Scientist: The target is the lysozyme inhibitor LprI-like N-terminal domain-containing protein from Acetobacter okinawensis.

Target sequence: MSTGDAAQGVNYAMIACMTHEDTQQDKQLNQAYKATMSRLGPAQKTALRESERAWIKNRSAPCDKKLAGEDGQMAQVDAAGCHLDETINRIIFIENYK

Starting nanobody, numbered sequentially along the chain: QVQLQESGGGLVQAGGSLRLSCKASGITFSLTLFTWYRQAPGKERELVALIFKYSVTLTVDSVKGRFTISRDNVQNTVYLEMNNLKPEDTAVYYCNAVDLDTDKQYWGQGTQVTVSS

Predicted structure:
Amino acid sequence: MSTGDAAQGVNYAMIACMTHEDTQQDKQLNQAYKATMSRLGPAQKTALRESERAWIKNRSAPCDKKLAGEDGQMAQVDAAGCHLDETINRIIFIENYK
Amino acid sequence: QVQLQESGGGLVQAGGSLRLSCKASGITFSLTLFTWYRQAPGKERELVALIFKYSVTLTVDSVKGRFTISRDNVQNTVYLEMNNLKPEDTAVYYCNAVDLDTDKQYWGQGTQVTVSS
Repeated sequence: MSTGDAAQGVNYAMIACMTHEDTQQDKQLNQAYKATMSRLGPAQKTALRESERAWIKNRSAPCDKKLAGEDGQMAQVDAAGCHLDETINRIIFIENYK
Repeated sequence: QVQLQESGGGLVQAGGSLRLSCKASGITFSLTLFTWYRQAPGKERELVALIFKYSVTLTVDSVKGRFTISRDNVQNTVYLEMNNLKPEDTAVYYCNAVDLDTDKQYWGQGTQVTVSS
């Protein structure tokens, strides 16, 4: 990262950090999904599987909207944080699924 | 084995357009950060644009509004759409990939872009 691009460097570092963390949380999501599925009955497994398929399909949409209304790097920072938050919130949902 | 195959470079007049492609294989495309760098003769390699695992992107100010980075997750390909090209955009353009799970970094061979005045 160039020292002459301090403002771009800060935004790059923030986005890279949040994206790296989202990737780690995505691993935890997969683990949480497996663990939860192992304790569910057949009807609950079917429901959670359908919910997870739908969530995967739509996970980016709320966060991508942050890009449509704004130019510049702050919108990209906000979108990256949004993706991380969505992943964390989904982990909580799956872990508490009944 | 990881492979990054760049294409789309060439000679173009100022004001023209080119679309660079970086086709990736042997990596988990969805878990990879892709970056376009460029290096002009006698200069240091510089960041041009990057795209994260979603639609999140960053483009340097010198090419903002003229260059757009994008990805096609079906074809495992990253694009750099270059419009309103200027002689100062003349460089070898490199695709770079970082696997966010392993932090391993990979480079393409580069593709030459030459913009004549």

None of these binders has been made or assayed, so all structures and effects on binding are computed.

What happens with p.Tyr54His and p.Thr57Val, both in the binder's CDR2?

Colleague: The starting design has no reliable placement on the target, so neither old residue has known partners. The pair is predicted to destabilize the complex. The mutant's placement is uncertain too, and the start remains the incumbent.

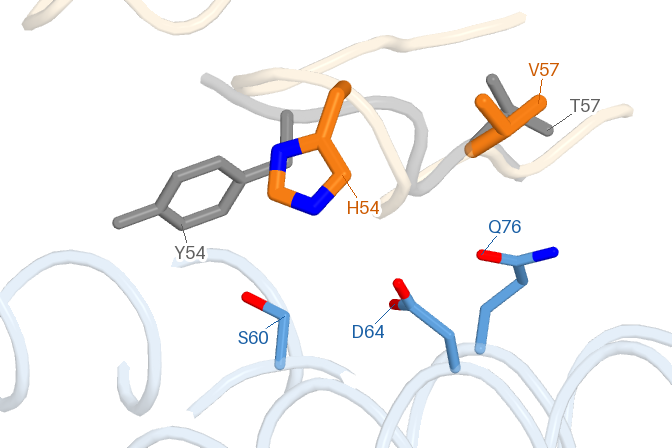
The p.Tyr54His and p.Thr57Val edits near target Ser60, Asp64 and Gln76, with old side chains gray, new ones orange and target residues blue. Throughout, dashed lines are the polar contacts of just the one model drawn; the text follows the consensus of the predictions, so the two can differ.

Scientist: How about p.Lys53Ala in CDR2 with p.Asp103Asn in CDR3?

Colleague: Neither charged residue has a defined contact. Neutralizing both is predicted to destabilize the complex, and with the binding position still unresolved, I can't say why.

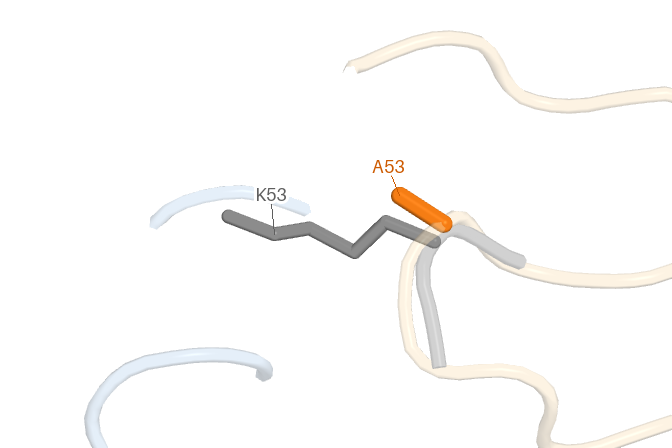
The p.Lys53Ala edit, with no target residue near enough to draw.

Scientist: And p.Leu58Arg in CDR2 with p.Asp101Asn in CDR3?

Colleague: The old partners are again unknown. This more positively charged mutant is expected to destabilize the complex, and it yields no trustworthy contacts.

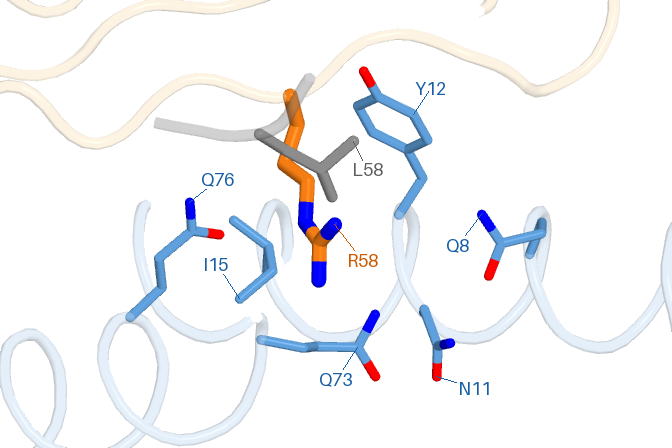
The p.Leu58Arg edit with target Tyr12, Ile15 and Gln73.

Scientist: What does p.Ser55Gly do alone?

Colleague: Binder Ser55, in CDR2, has no established partner. The prediction is that glycine destabilizes the complex. It generally loosens a loop, but the docking is too uncertain to confirm that explanation.

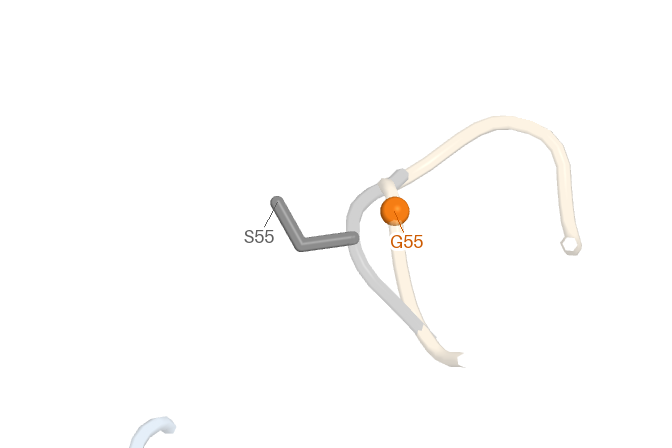
The p.Ser55Gly edit, with no target residue within drawing range.

Scientist: Suppose position 54 becomes aliphatic, with p.Tyr54Leu?

Colleague: What the tyrosine touches is still unknown. Leucine is predicted to destabilize the complex. It lacks both ring and hydroxyl, though no dependable structure shows which matters.

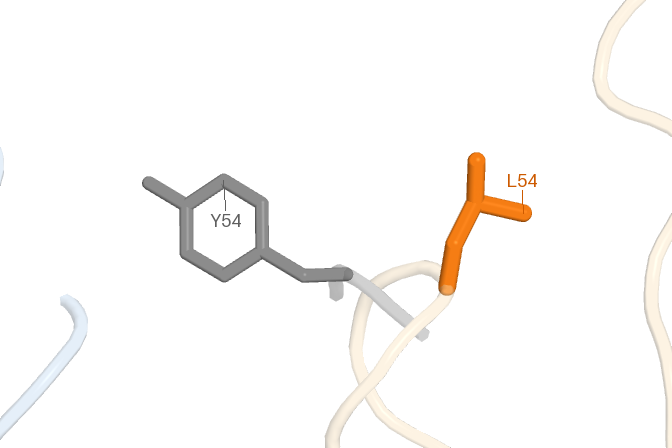
The p.Tyr54Leu edit, with no target residue close by.

Scientist: What about p.Lys53Asn?

Colleague: That swaps a lysine without assigned contacts for a short, neutral amide. It is modelled to destabilize the complex, and the binder's position stays in doubt.

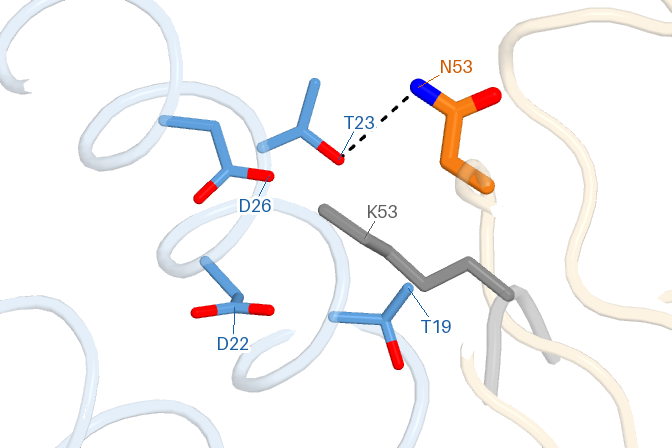
The p.Lys53Asn edit with target Thr19, Asp22 and Thr23.

Scientist: And p.Thr57Ile?

Colleague: Binder Thr57 has no known partner either. Isoleucine keeps its branching and drops its hydroxyl, and is predicted to destabilize the complex. No credible interface emerges to explain this.

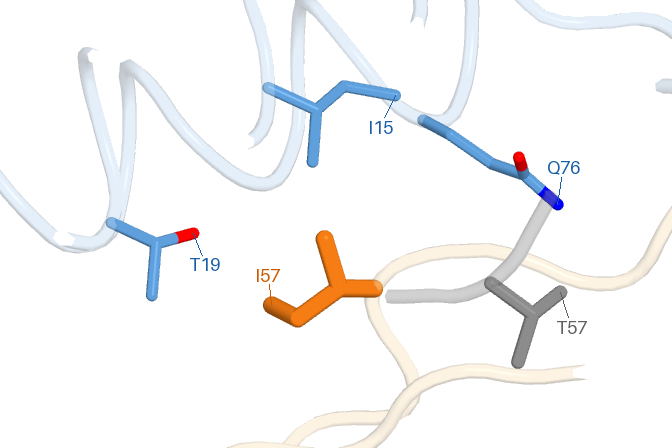
The p.Thr57Ile edit with target Ile15, Thr19 and Gln76.

Scientist: What if p.Lys53Ser and p.Thr57Lys move the positive charge along CDR2?

Colleague: Both old residues remain unplaced. Together the edits are expected to destabilize the complex, again without a settled orientation. The starting sequence is still the incumbent.

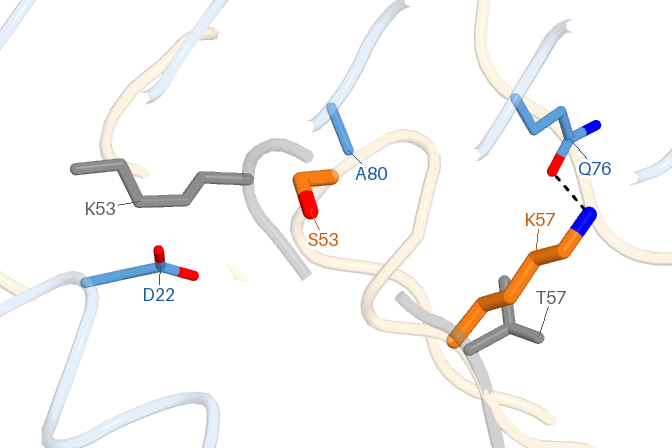
The p.Lys53Ser and p.Thr57Lys edits with target Asp22, Gln76 and Ala80.

Scientist: How do p.Thr59Leu in CDR2 and p.Leu100Phe in CDR3 fare?

Colleague: Neither old side chain has identifiable contacts. The pair is predicted to stabilize the complex greatly, and this mutant becomes the incumbent. The binder now has a defined position: its Phe100 lies against target Thr19, His20 and Thr23, while its Leu59 just grazes target Gln73. A broad ring plausibly covers that stretch of helix well, but the edits arrive together, so neither can take the credit alone.

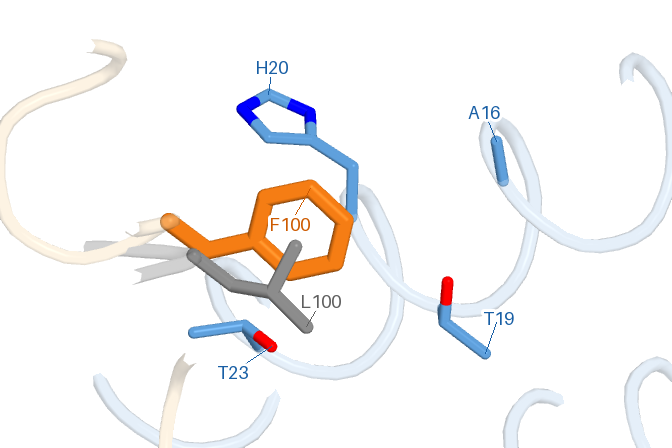
The p.Leu100Phe edit with target Ala16, Thr19, His20 and Thr23.

Scientist: On that background, what does p.Val56Ile do?

Colleague: Binder Val56, in CDR2, only brushes target Ile15, Thr19, Ala80 and His83. Isoleucine is predicted to stabilize the complex and is carried forward. It sits against target Ala79 and Ala80, so its extra carbon probably fills space left by those small side chains. Binder Tyr54 also trades contact with target Arg59 for target Asp22, while binder Glu46 comes near the like-charged target Asp5.

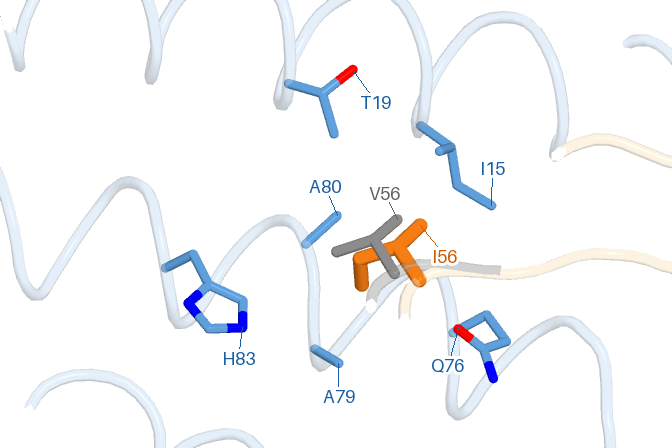
The p.Val56Ile edit with target Ile15, Ala79, Ala80 and His83.

Scientist: What about p.Phe52Leu, also in CDR2?

Colleague: Binder Phe52 rests on target Thr19. The edit is predicted to destabilize the complex severely. Leucine touches target Ile15 and Thr19, and binder Lys53 gains contact with target Thr19, a salt bridge to Asp22 and a hydrogen bond to Thr23. However, binder Leu33, Thr35 and Leu50 lose their hold on target Ala16, Tyr12 and Ile15, respectively. That lost packing may outweigh the gains.

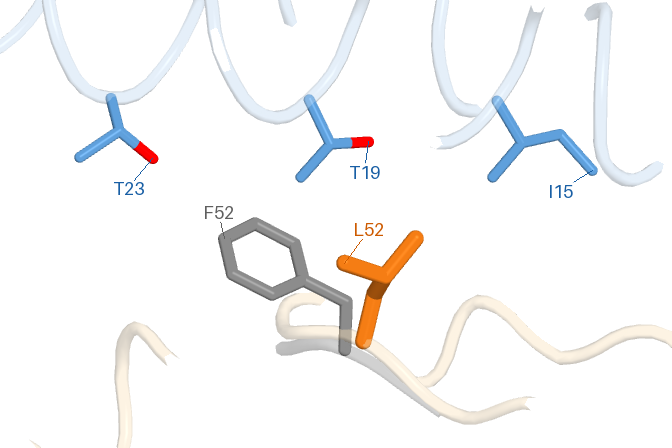
The p.Phe52Leu edit with target Ile15, Thr19 and Thr23.

Scientist: And lengthening an acid in CDR3, with p.Asp103Glu?

Colleague: Binder Asp103 hydrogen-bonds to target His20. The predicted stability of the complex is essentially unchanged, so the incumbent stays. Glutamate keeps that bond, leans against the histidine and adds a hydrogen bond to target Gln24. The longer chain's flexibility may offset its extra contacts.

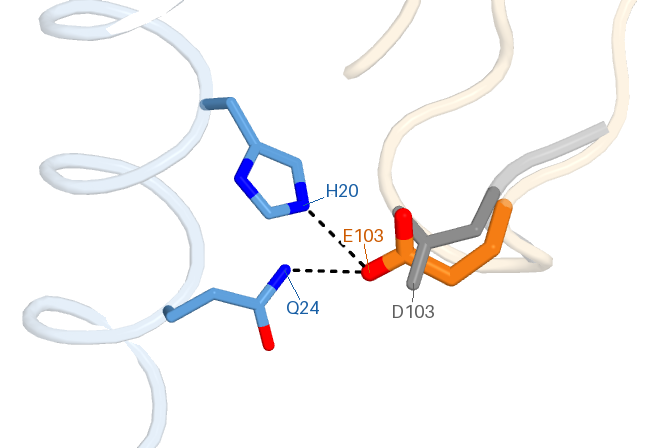
The p.Asp103Glu edit with target His20 and Gln24.

Scientist: What comes of p.Thr57Gly with p.Leu59Gln?

Colleague: In the incumbent, binder Thr57 and Leu59 make backbone hydrogen bonds to target Gln76 and Gln73, respectively. This mutant is predicted to destabilize the complex sharply, and its placement becomes unreliable. Backbone bonds can survive substitution, so perhaps the old side chains help hold the strand in shape. The two effects can't be separated.

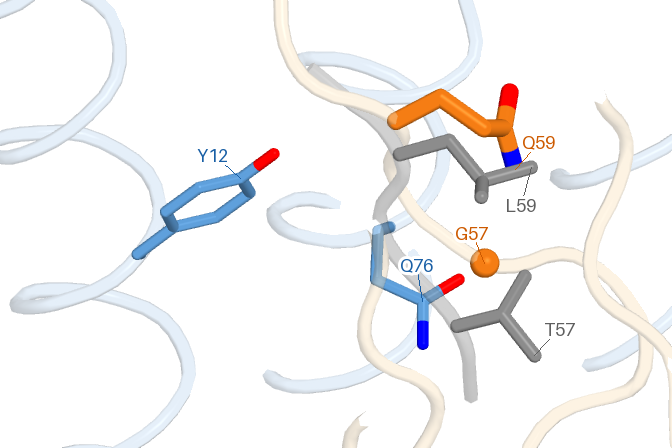
The p.Thr57Gly and p.Leu59Gln edits with target Tyr12 and Gln76.

Scientist: And p.Ser55Asn with p.Leu58Ala?

Colleague: Binder Ser55 skims target Leu67 and Gln76, while binder Leu58 nestles against target Asn11, Ile15 and Gln73. The combination is expected to destabilize the complex. Asn55 remains marginal, and Ala58 touches only target Tyr12. Binder Val60 gains packing and a backbone hydrogen bond with that tyrosine, but binder Thr35 loses it, and binder Leu50 loses target Ile15. Reduced nonpolar bulk at 58 is a plausible cause, though it isn't isolated.

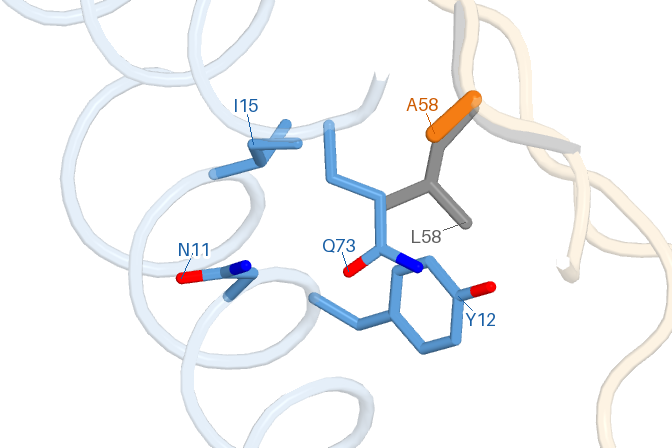
The p.Leu58Ala edit with target Asn11, Tyr12, Ile15 and Gln73.

Scientist: How does p.Asp103Met compare with the incumbent?

Colleague: It replaces the aspartate that hydrogen-bonds to target His20. Methionine is predicted to destabilize the complex strongly. It still lies against the histidine, but the bond is gone. Since glutamate is tolerated, this site seems to need a good hydrogen-bond acceptor more than a particular length.

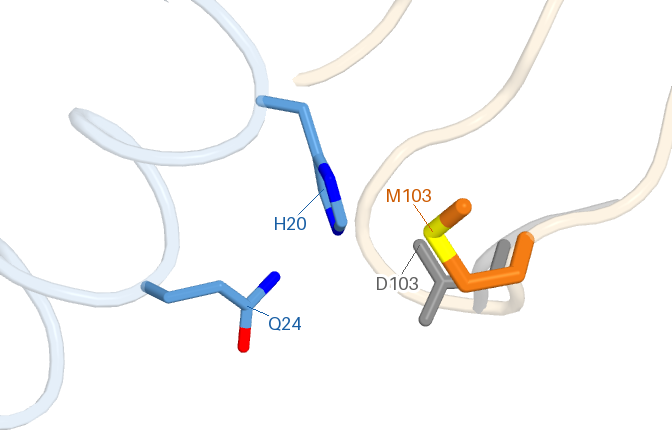
The p.Asp103Met edit with target His20 and Gln24.

Scientist: What about p.Leu50Phe with p.Ile56Gly, both in CDR2?

Colleague: Binder Leu50 contacts target Tyr12 and Ile15, and binder Ile56 covers target Ala79 and Ala80. The pair is modelled to destabilize the complex greatly, leaving no dependable binding position. Glycine could leave the alanines uncovered, the ring could crowd its neighbours, or both.

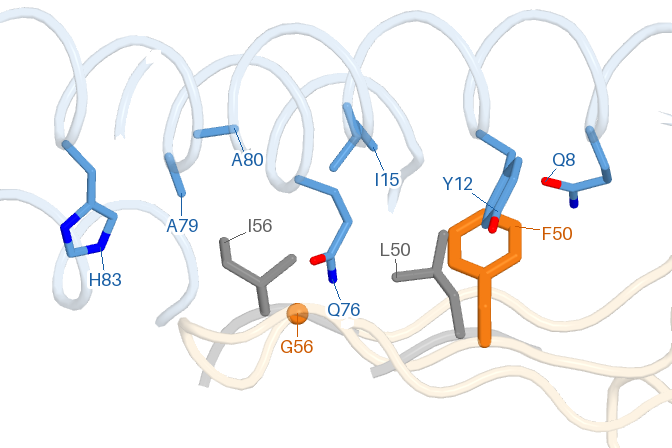
The p.Leu50Phe and p.Ile56Gly edits with target Tyr12, Ile15, Ala79 and Ala80.

Scientist: And p.Leu58Gln with p.Phe100Ser?

Colleague: Binder Leu58 sits against target Asn11, Ile15 and Gln73. Binder Phe100 covers target Thr19, His20 and Thr23, with a backbone hydrogen bond to Gln24. These edits are predicted to destabilize the complex severely, and the docking becomes uncertain. Making both hydrophobic residues polar probably removes substantial packing, but their shares are unknown.

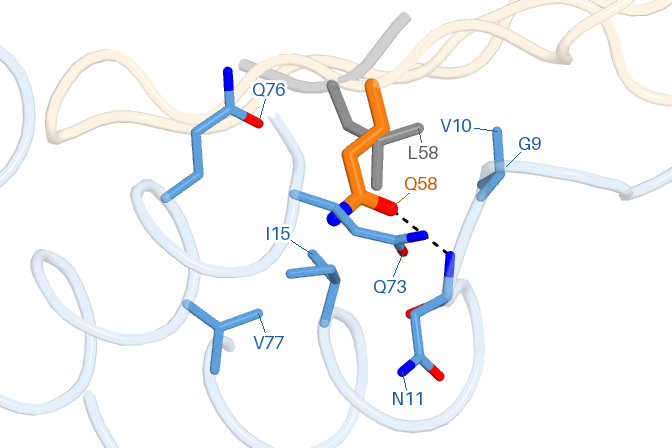
The p.Leu58Gln edit with target Asn11, Ile15, Gln73 and Gln76.

Scientist: What does p.Tyr54Arg do?

Colleague: Binder Tyr54 hydrogen-bonds to target Asp22 and lies against both it and target His83. Arginine is predicted to destabilize the complex. Despite the nearby acid, it finds no lasting partner. Binder Ser55 gains a hydrogen bond to target Asp64, and binder Ile56 reaches target His83, apparently without compensating. Tyrosine's ring and hydroxyl together seem to suit this site, consistent with the earlier leucine and histidine mutants.

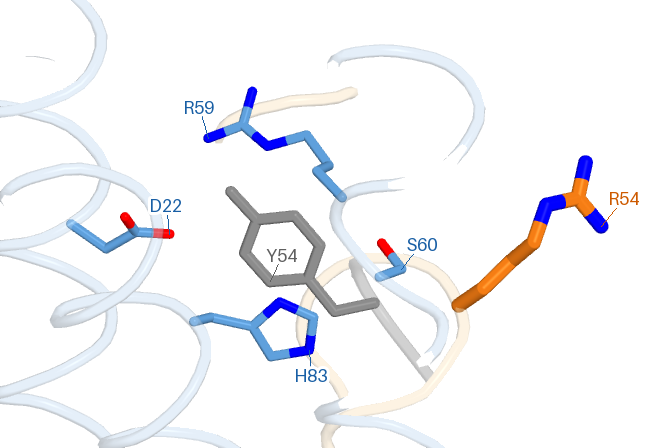
The p.Tyr54Arg edit with target Asp22, Arg59 and His83.

Scientist: And p.Phe52Asn?

Colleague: Again the edit replaces the ring resting on target Thr19. Asparagine is predicted to stabilize the complex, giving a new incumbent. It keeps that contact and adds a hydrogen bond to the threonine. Binder Lys53 now lies against target Thr19 and Asp22, forming a salt bridge with the latter. Binder Glu46 moves away from target Asp5, although binder Leu50 loses target Ile15.

Leucine at 52 also allows the salt bridge, so that alone can't explain the result. The likelier distinction is that asparagine satisfies the threonine's hydroxyl while preserving the contacts of binder Leu33 and Thr35.

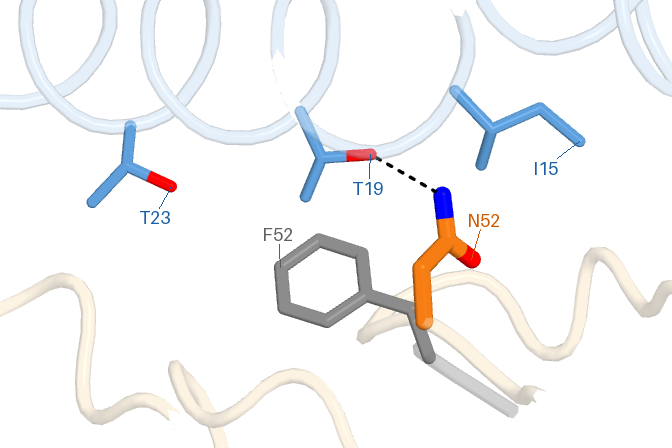
The p.Phe52Asn edit with target Ile15, Thr19 and Thr23.

Scientist: Which design is best overall?

Colleague: That mutant, carrying p.Phe52Asn, p.Val56Ile, p.Thr59Leu and p.Leu100Phe. It is predicted to form a far more stable complex than the start, with a confidently modelled interface.

Final sequence: QVQLQESGGGLVQAGGSLRLSCKASGITFSLTLFTWYRQAPGKERELVALINKYSITLLVDSVKGRFTISRDNVQNTVYLEMNNLKPEDTAVYYCNAVDFDTDKQYWGQGTQVTVSS

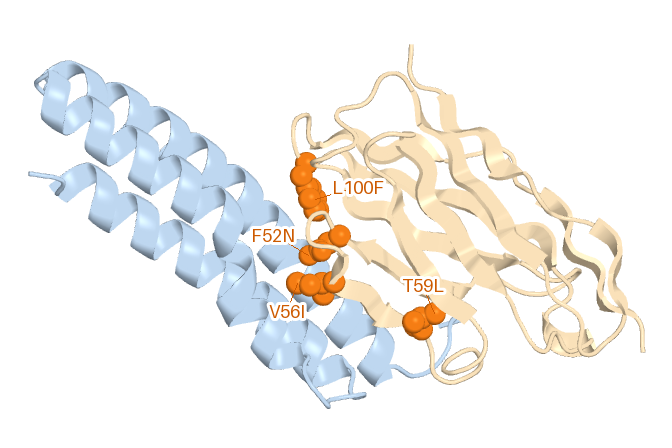
The final complex, with the target pale blue, the binder pale orange and side chains that differ from the start as orange spheres.

Scientist: So what does this target want from a binder?

Colleague: The predictions favor nonpolar coverage of its helices, with well-matched polar groups alongside. Binder Ile56 covers target Ile15, Gln76, Ala79 and Ala80, and binder Leu58 covers target Asn11, Tyr12, Ile15 and Gln73. Binder Thr35, Leu47 and Leu50 gather around target Tyr12, binder Leu33 meets target Ala16, and binder Phe100 spans target Thr19, His20 and Thr23. Support for positions 50, 58 and 100 comes from paired edits and modelled contacts, so it is less direct.

Among polar contacts, they favor a small amide at binder position 52 for target Thr19, lysine at 53 for target Asp22, tyrosine at 54 for target Asp22, Arg59 and His83, and either acid at 103 for target His20. Binder Asp101 also pairs with target Lys27, and the backbone at binder positions 57 and 59 bonds to target Gln76 and Gln73.

They argue against leucine at binder position 52, arginine at 54 and methionine at 103, and against combinations that strip hydrophobic side chains or put glycine at 56 or 57. New contacts alone are not enough, especially when existing packing or a hydrogen bond is lost in exchange.